Student: What is the target, and where does the binder sit on it?

Tutor: It is Doc, the "death on curing" toxin, from Sphingomonadaceae, possibly just one domain of it. The binder, a nanobody, sits against a helix and nearby loops.

Student: Here are the sequences, each numbered sequentially with no antibody scheme.

Target: MRIVQWTDPAKADLARIDEDLAAADTDYADRVGAAAIASGRFLADWLGAGPPIDADPTVHKWPVKATPYLLLYRVIDDTPHILRVRHAHEDWASDF

Starting nanobody: DVQLVESGGGSVQAGGSLRLSCAASGKTFGIEMMGWFRQAPGKEREGVAAGIVANGNRYYADSVKGRFTVSLDNAENTVYLQMNSLKPEDTALYYCAALFPDLPVKDPDTVFDYWGQGTQVTVSS

Predicted starting complex, target first:
Amino acid sequence: MRIVQWTDPAKADLARIDEDLAAADTDYADRVGAAAIASGRFLADWLGAGPPIDADPTVHKWPVKATPYLLLYRVIDDTPHILRVRHAHEDWASDF
Amino acid sequence: DVQLVESGGGSVQAGGSLRLSCAASGKTFGIEMMGWFRQAPGKEREGVAAGIVANGNRYYADSVKGRFTVSLDNAENTVYLQMNSLKPEDTALYYCAALFPDLPVKDPDTVFDYWGQGTQVTVSS
């Protein structure tokens, strides 16, 4: 099985998203979490799928399927390292 | 429901070529991506090649770059895999898969929504 590395900031992002969404709809919160994990595994098969971001060409973005969230990741030793999980409409680029 | 049917597998000597086809039928409108995966005996399933329907972007595993070409025929809802310069390590069961952007993920192991039953490719030395 190909490995995906979730950084501490990315894990914190997932926890915050889950807490916020679960307050209104626990089924949706669960689906978002599952989609994020599955999208990370997808990137392990297709490391270069996400386009690089303008702020840092070593960082790539990829949508979390059927959600408004993005994975921001870097490829290190043929492994995707998920750096952040951010809403596509946030000012996520300023963090890079 | 969507059904994916692979064809074109077979046996070939090293250095040879094969062309795989995967026809999608049923409720096929809205497919975002179609791709090919393979699984050799005793190994995990791995991605081989994929294409995005809308923009024609294509992705390849490093092990097949320069040898394999994925192409899409939107009019026939068919994805092809042209496999050239085949090696014994390409021997595997090849699966077609399709991704719809708006369907929720049901299995955390994959984002692909539909899978074919596979077509065998055997490359002898």

What meets what?

Tutor: The target offers Ala35, Ala38, Arg41 and Phe42 on the helix, and Trp46 and Lys65 in loops. The nanobody's CDR3 loop mainly meets the helix and Lys65, while CDR2 and the framework meet Trp46. Every structure and outcome here is a model's prediction of the interface, not a laboratory measurement.

Student: The starting nanobody is our working design. What happens with Val111→Ser and Asp113→Glu in its CDR3?

Tutor: That design comes out far behind in the prediction. Val111 lies against the target's Ala38, Phe42 and Lys65, and Asp113 forms a salt bridge with Lys65. The mutant has no reliable placement. Serine gives up hydrophobic surface and glutamate moves the charge outward, so either could be responsible.

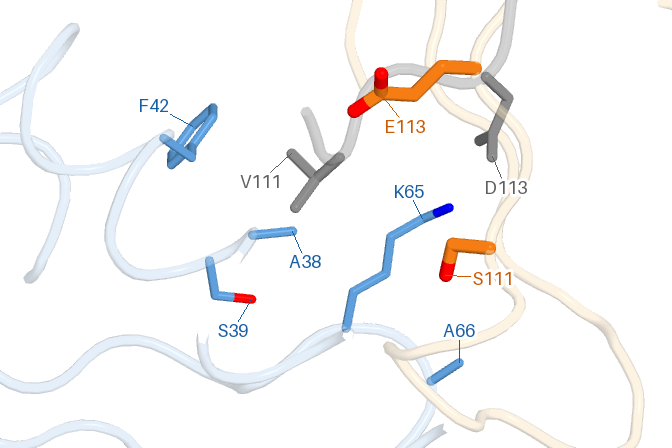
Val111→Ser and Asp113→Glu overlaid on the earlier pose near Ala38, Phe42 and Lys65, with old side chains gray, new ones orange and target residues blue. Dashes in these pictures mark polar contacts in a single prediction; only those that persist from model to model count as bonds in the text.

Student: And Tyr59→Trp, in CDR2?

Tutor: It falls far behind. Tyrosine rests against the target's Trp46 and Ala49, but with tryptophan the model cannot settle on a pose. Both are aromatic, so the larger double ring may simply not fit.

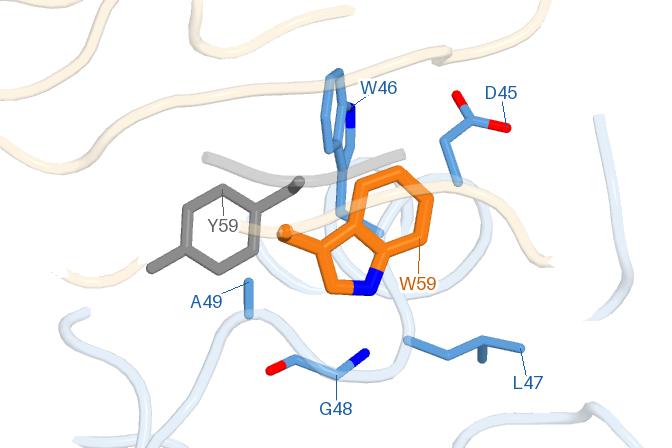
Tyr59→Trp beside the target's Asp45, Trp46 and Ala49.

Student: What about Phe112→Leu, in CDR3?

Tutor: The prediction puts it far behind. The nanobody's Phe112 leans on the target's Phe42, and with leucine the docking becomes uncertain. Leucine is still hydrophobic, which suggests that the ring's size or flat face matters.

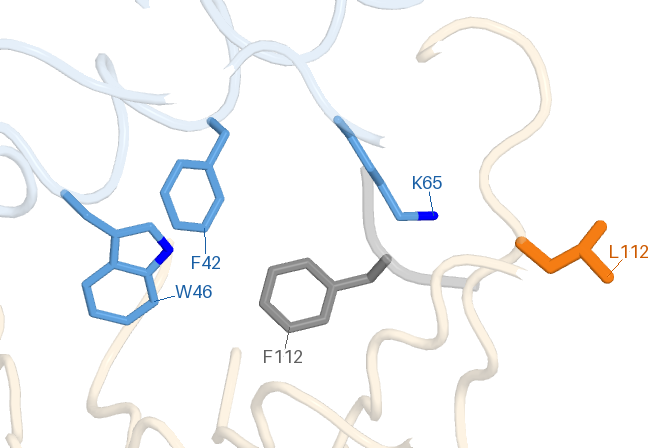
Phe112→Leu overlaid on the earlier pose near the target's Phe42, Trp46 and Lys65.

Student: How do Leu103→Asp and Asp113→Glu fare together?

Tutor: They come out far behind. Both CDR3 positions engage the target's Lys65, Leu103 through a backbone hydrogen bond and Asp113 through its charge. No dependable pose remains. An extra acid near a lysine sounds attractive, but it might distort the loop that presents that backbone. Glu113, again paired with another mutation, cannot be judged separately.

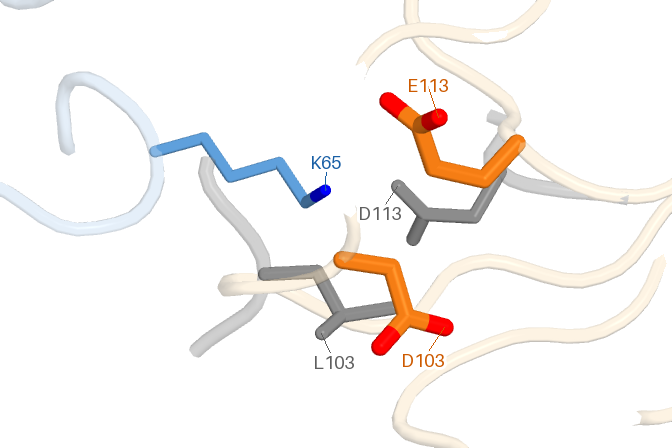
Leu103→Asp and Asp113→Glu overlaid on the earlier pose around the target's Lys65.

Student: What do Leu99→Asp and Val111→Tyr do?

Tutor: This design also lands far behind. Both original CDR3 side chains touch the target's Lys65, and Val111 also meets Ala38 and Phe42. The mutant's position is unresolved. Much of a lysine is hydrocarbon, which aspartate would cover poorly, and tyrosine may be too bulky for valine's space.

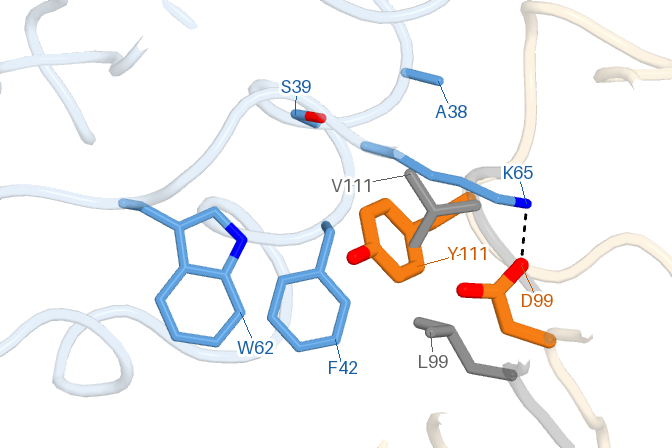
Leu99→Asp and Val111→Tyr near the target's Ala38, Phe42, Trp62 and Lys65.

Student: And Leu99→Tyr with Val105→Gly?

Tutor: That pair comes out behind, though by less. Leu99 flanks the target's Lys65, while Val105 lies against Ala35, Ala38 and Lys65. The model is unsure where the mutant sits. Glycine removes a side chain and loosens CDR3, and tyrosine adds bulk, but their effects cannot be separated.

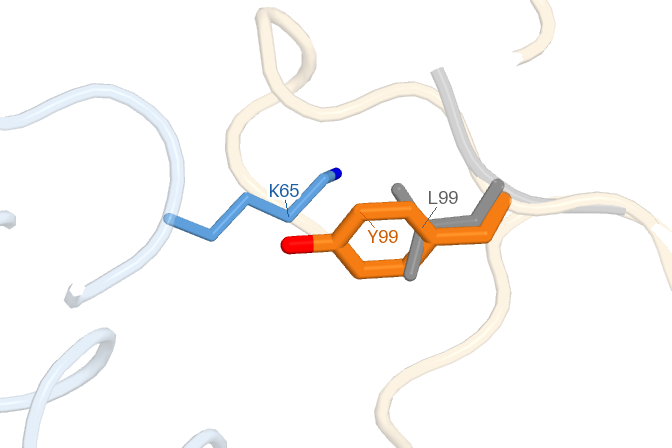
Leu99→Tyr overlaid on the earlier pose beside the target's Lys65.

Student: What happens with Tyr59→Arg and Pro101→Val?

Tutor: They finish far behind in the prediction. Tyr59 covers the target's Trp46 and Ala49, and Pro101 in CDR3 shares a backbone hydrogen bond with Ala66. No convincing arrangement emerges for the mutant. A flexible, charged arginine may replace a compact ring poorly, and valine lacks proline's backbone restraint.

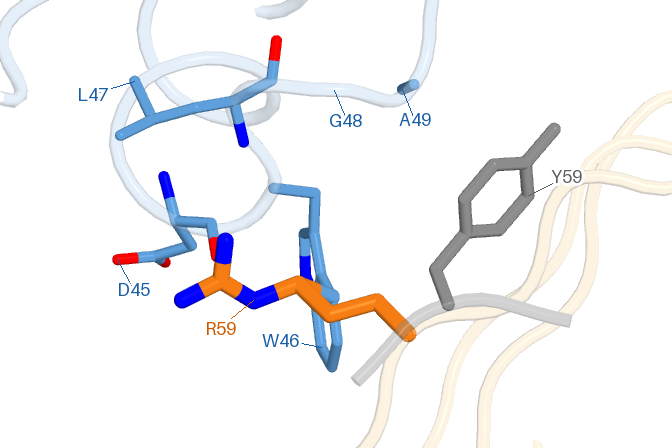
Tyr59→Arg beside the target's Asp45, Trp46 and Ala49.

Student: How about Phe29→Ser in CDR1 and Ile52→Phe in CDR2?

Tutor: This one comes out ahead and becomes the working design. Neither original residue has a persistent target contact, nor does Ser29, and Phe52 only grazes the target's Trp62. Elsewhere, the nanobody's Gly47 gains a backbone hydrogen bond to Asp45, and Val105 and Pro108 reach Ala34, while the bond between Pro101 and Ala66 goes. The benefit may be an indirect change in seating, and neither mutation can claim it alone.

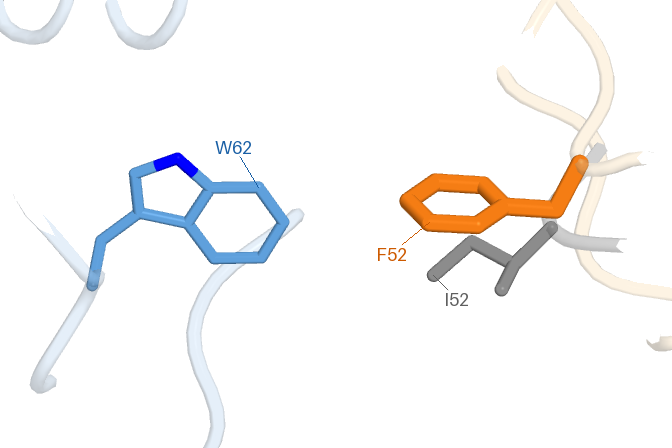
Ile52→Phe near the target's Trp62.

Student: With Ser29 and Phe52 in place, what do Phe100→Ser and Asp109→Phe do?

Tutor: They leave the design far behind. In CDR3, Phe100's backbone hydrogen-bonds to the target's Lys65, and Asp109 makes a salt bridge with Arg41. The mutant cannot be placed with confidence. Phenylalanine cannot keep that charge pairing, and although serine offers the same backbone, losing the ring could reshape the loop.

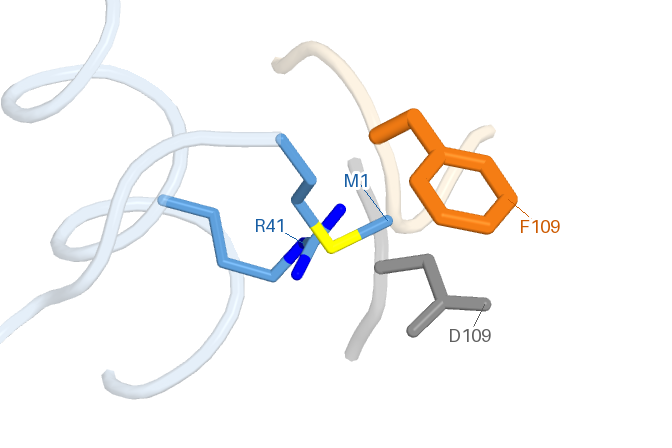
Asp109→Phe near the target's Met1 and Arg41.

Student: And Pro104→Asn with Phe112→Tyr?

Tutor: The prediction places them far behind. Pro104, in CDR3, touches the target's Arg31, and Phe112 now contacts both Phe42 and Trp46. The mutant has no trustworthy pose. Tyrosine's hydroxyl may be unwelcome among those rings, or asparagine may make the loop too flexible.

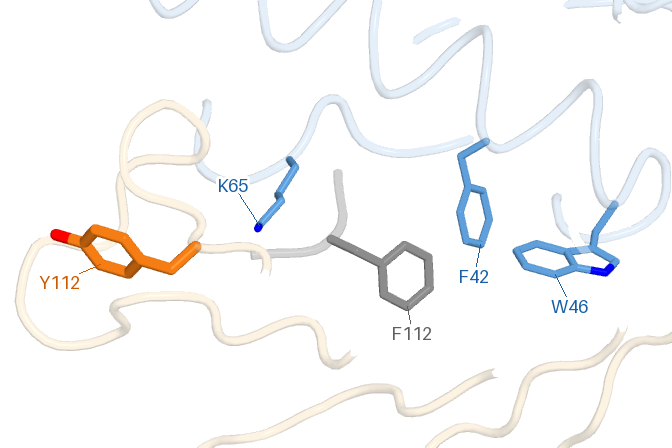
Phe112→Tyr overlaid on the earlier pose near the target's Phe42, Trp46 and Lys65.

Student: What about Asp107→Asn, in CDR3?

Tutor: It comes out ahead, and the working design takes it on. Aspartate and asparagine alike only brush the target's Ala38, so the mutation removes a negative charge at the interface's edge while keeping the shape. The framework's Asp62 also gains a salt bridge with the target's Arg2. The local contacts don't explain the improvement.

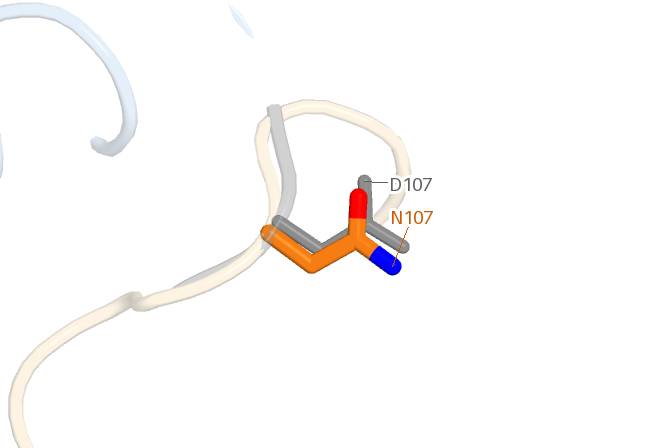
Asp107→Asn, with no target residue close enough to be drawn.

Student: How does Met33→Val, in CDR1, compare?

Tutor: It slips behind the working design. Methionine reaches the target's Phe42, whereas valine makes no lasting contact. The nanobody's Phe52 now touches Phe42, apparently without making up the loss. Methionine's length seems to be what counts.

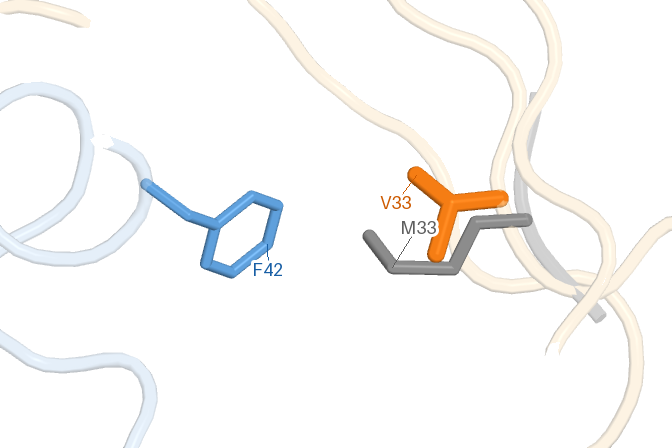
Met33→Val near the target's Phe42.

Student: And Pro104→Glu?

Tutor: That comes out far behind. Proline lies against the target's Arg31, and glutamate might seem a natural partner for arginine, yet the pose turns uncertain. Since the design with asparagine here also trails, a plausible reading is that proline's rigidity holds CDR3 in shape.

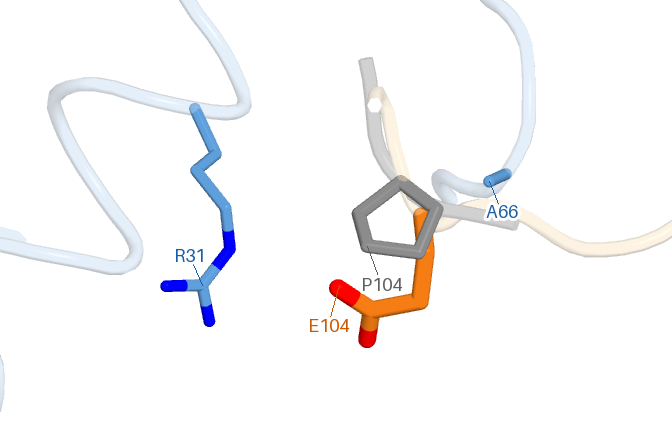
Pro104→Glu overlaid on the earlier pose near the target's Arg31 and Ala66.

Student: What happens with Phe100→Glu and Val105→Ala?

Tutor: The design drops far behind. Phe100 supplies a backbone hydrogen bond to the target's Lys65, and Val105 fits against Ala34, Ala35 and Lys65. The model finds no firm placement afterward. Alanine, like glycine, may be too small to reach the helix, though replacing Phe100's ring with a charge could matter as much.

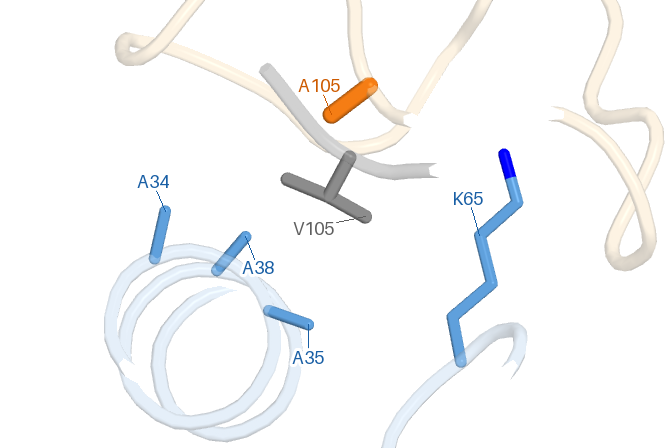
Val105→Ala overlaid on the earlier pose near the target's Ala34, Ala35, Ala38 and Lys65.

Student: And Phe100→Met with Pro101→Arg?

Tutor: Those end up far behind in the prediction. Met100 keeps the backbone bond to the target's Lys65, and Arg101 makes one with Ala66, which proline only skims. But the pose shifts. The nanobody's Met33 reaches Trp46, Leu99 meets Phe42, and Tyr59 bonds to Asp45's backbone. Meanwhile Tyr59 leaves Ala49, Val105 leaves Ala34, and Asp62 parts from Arg2. New hydrogen bonds seem not to compensate for the altered fit.

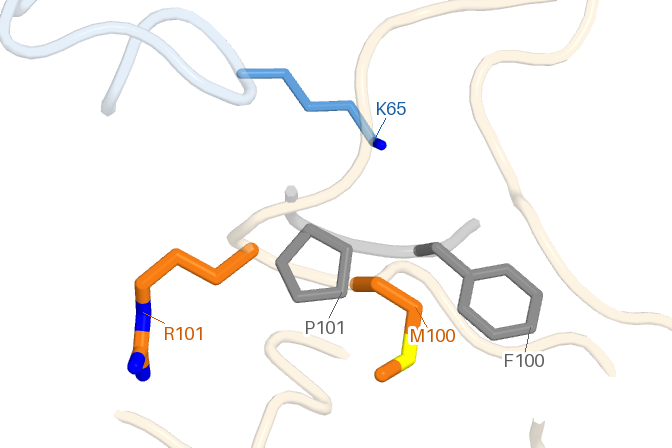
Phe100→Met and Pro101→Arg near the target's Lys65.

Student: What do Tyr59→His and Pro108→Gln give?

Tutor: They come out about level, so the working design stays. Histidine keeps tyrosine's contacts with the target's Trp46 and Ala49, suggesting that a single ring fits where tryptophan or arginine may not. Gln108, like proline, touches Ala34 and Ile37, but its backbone bonds to Arg41 instead of Ala38. The nanobody's Asp62 loses Arg2 and Val105 loses Ala34, with no clear net cost.

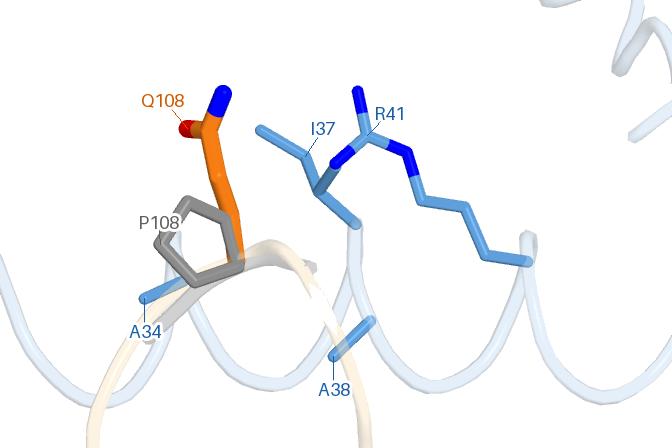
Pro108→Gln near the target's Ala34, Ile37, Ala38 and Arg41.

Student: How about Phe52→Arg and Gly56→Ser, both in CDR2?

Tutor: The pair comes out ahead and joins the working design. Phe52 by now rests against the target's Trp62, which arginine only grazes, and neither residue at 56 holds a target contact. The salt bridge between Asp62 and the target's Arg2 disappears too, so it seems dispensable. The contacts don't account for this gain or show which mutation produces it.

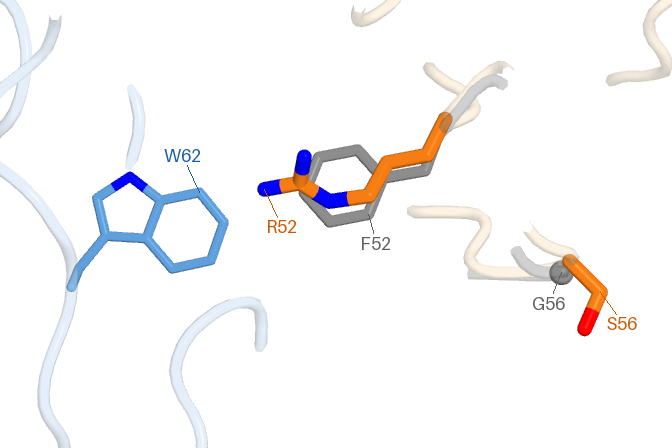
Phe52→Arg and Gly56→Ser near the target's Trp62.

Student: What does Phe112→Leu do in this background?

Tutor: Once more it comes out far behind. Leucine still touches the target's Phe42 and Trp46, but its neighbours rearrange. The nanobody's Met33 trades Phe42 for Trp46, Gly47 loses its bond to Asp45, and Val105 leaves Ala34, while Phe37 meets Asp45 and Tyr59 meets Gly48. Phenylalanine's ring probably sets the spacing for the surrounding contacts.

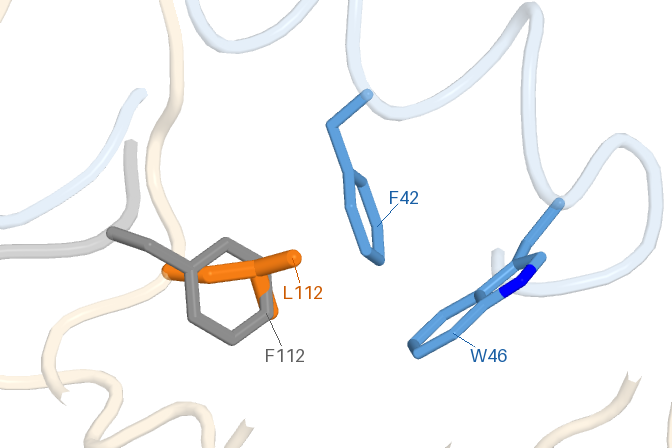
Phe112→Leu beside the target's Phe42 and Trp46.

Student: Which design is best overall?

Tutor: The one carrying Phe29→Ser, Ile52→Arg, Gly56→Ser and Asp107→Asn. It comes out far ahead of the start in the prediction, with a confidently modelled interface.

Final nanobody: DVQLVESGGGSVQAGGSLRLSCAASGKTSGIEMMGWFRQAPGKEREGVAAGRVANSNRYYADSVKGRFTVSLDNAENTVYLQMNSLKPEDTALYYCAALFPDLPVKNPDTVFDYWGQGTQVTVSS

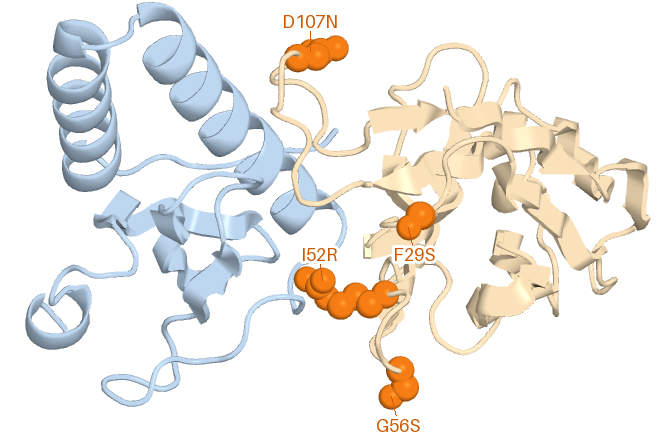
The final complex, with the target pale blue, the nanobody pale orange and side chains that differ from the start as orange spheres.

Student: So what does this target want from a binder?

Tutor: The predictions favor close hydrophobic cover for the target's Phe42 and Trp46. On the nanobody, that means phenylalanine at 112, methionine's reach at 33, and a single ring at 59, tyrosine or perhaps histidine, with Phe37 and Ala50 alongside. They also favor rigid Pro104 in CDR3 and neutral asparagine over aspartate at 107.

The target's Lys65 is held by Leu99, Val105 and Val111, by backbone hydrogen bonds from Phe100, Leu103 and Val111, and by Asp113's charge. Val105, Pro108 and Val111 also cover the helix's small side chains. Mutations here come in pairs, so the individual requirements are less certain.

The predictions argue against shrinking 33 or 112, enlarging the ring at 59, and adding acids to CDR3 merely because a lysine or arginine is near. They favor keeping the central contacts and varying positions that have little or no contact with the target.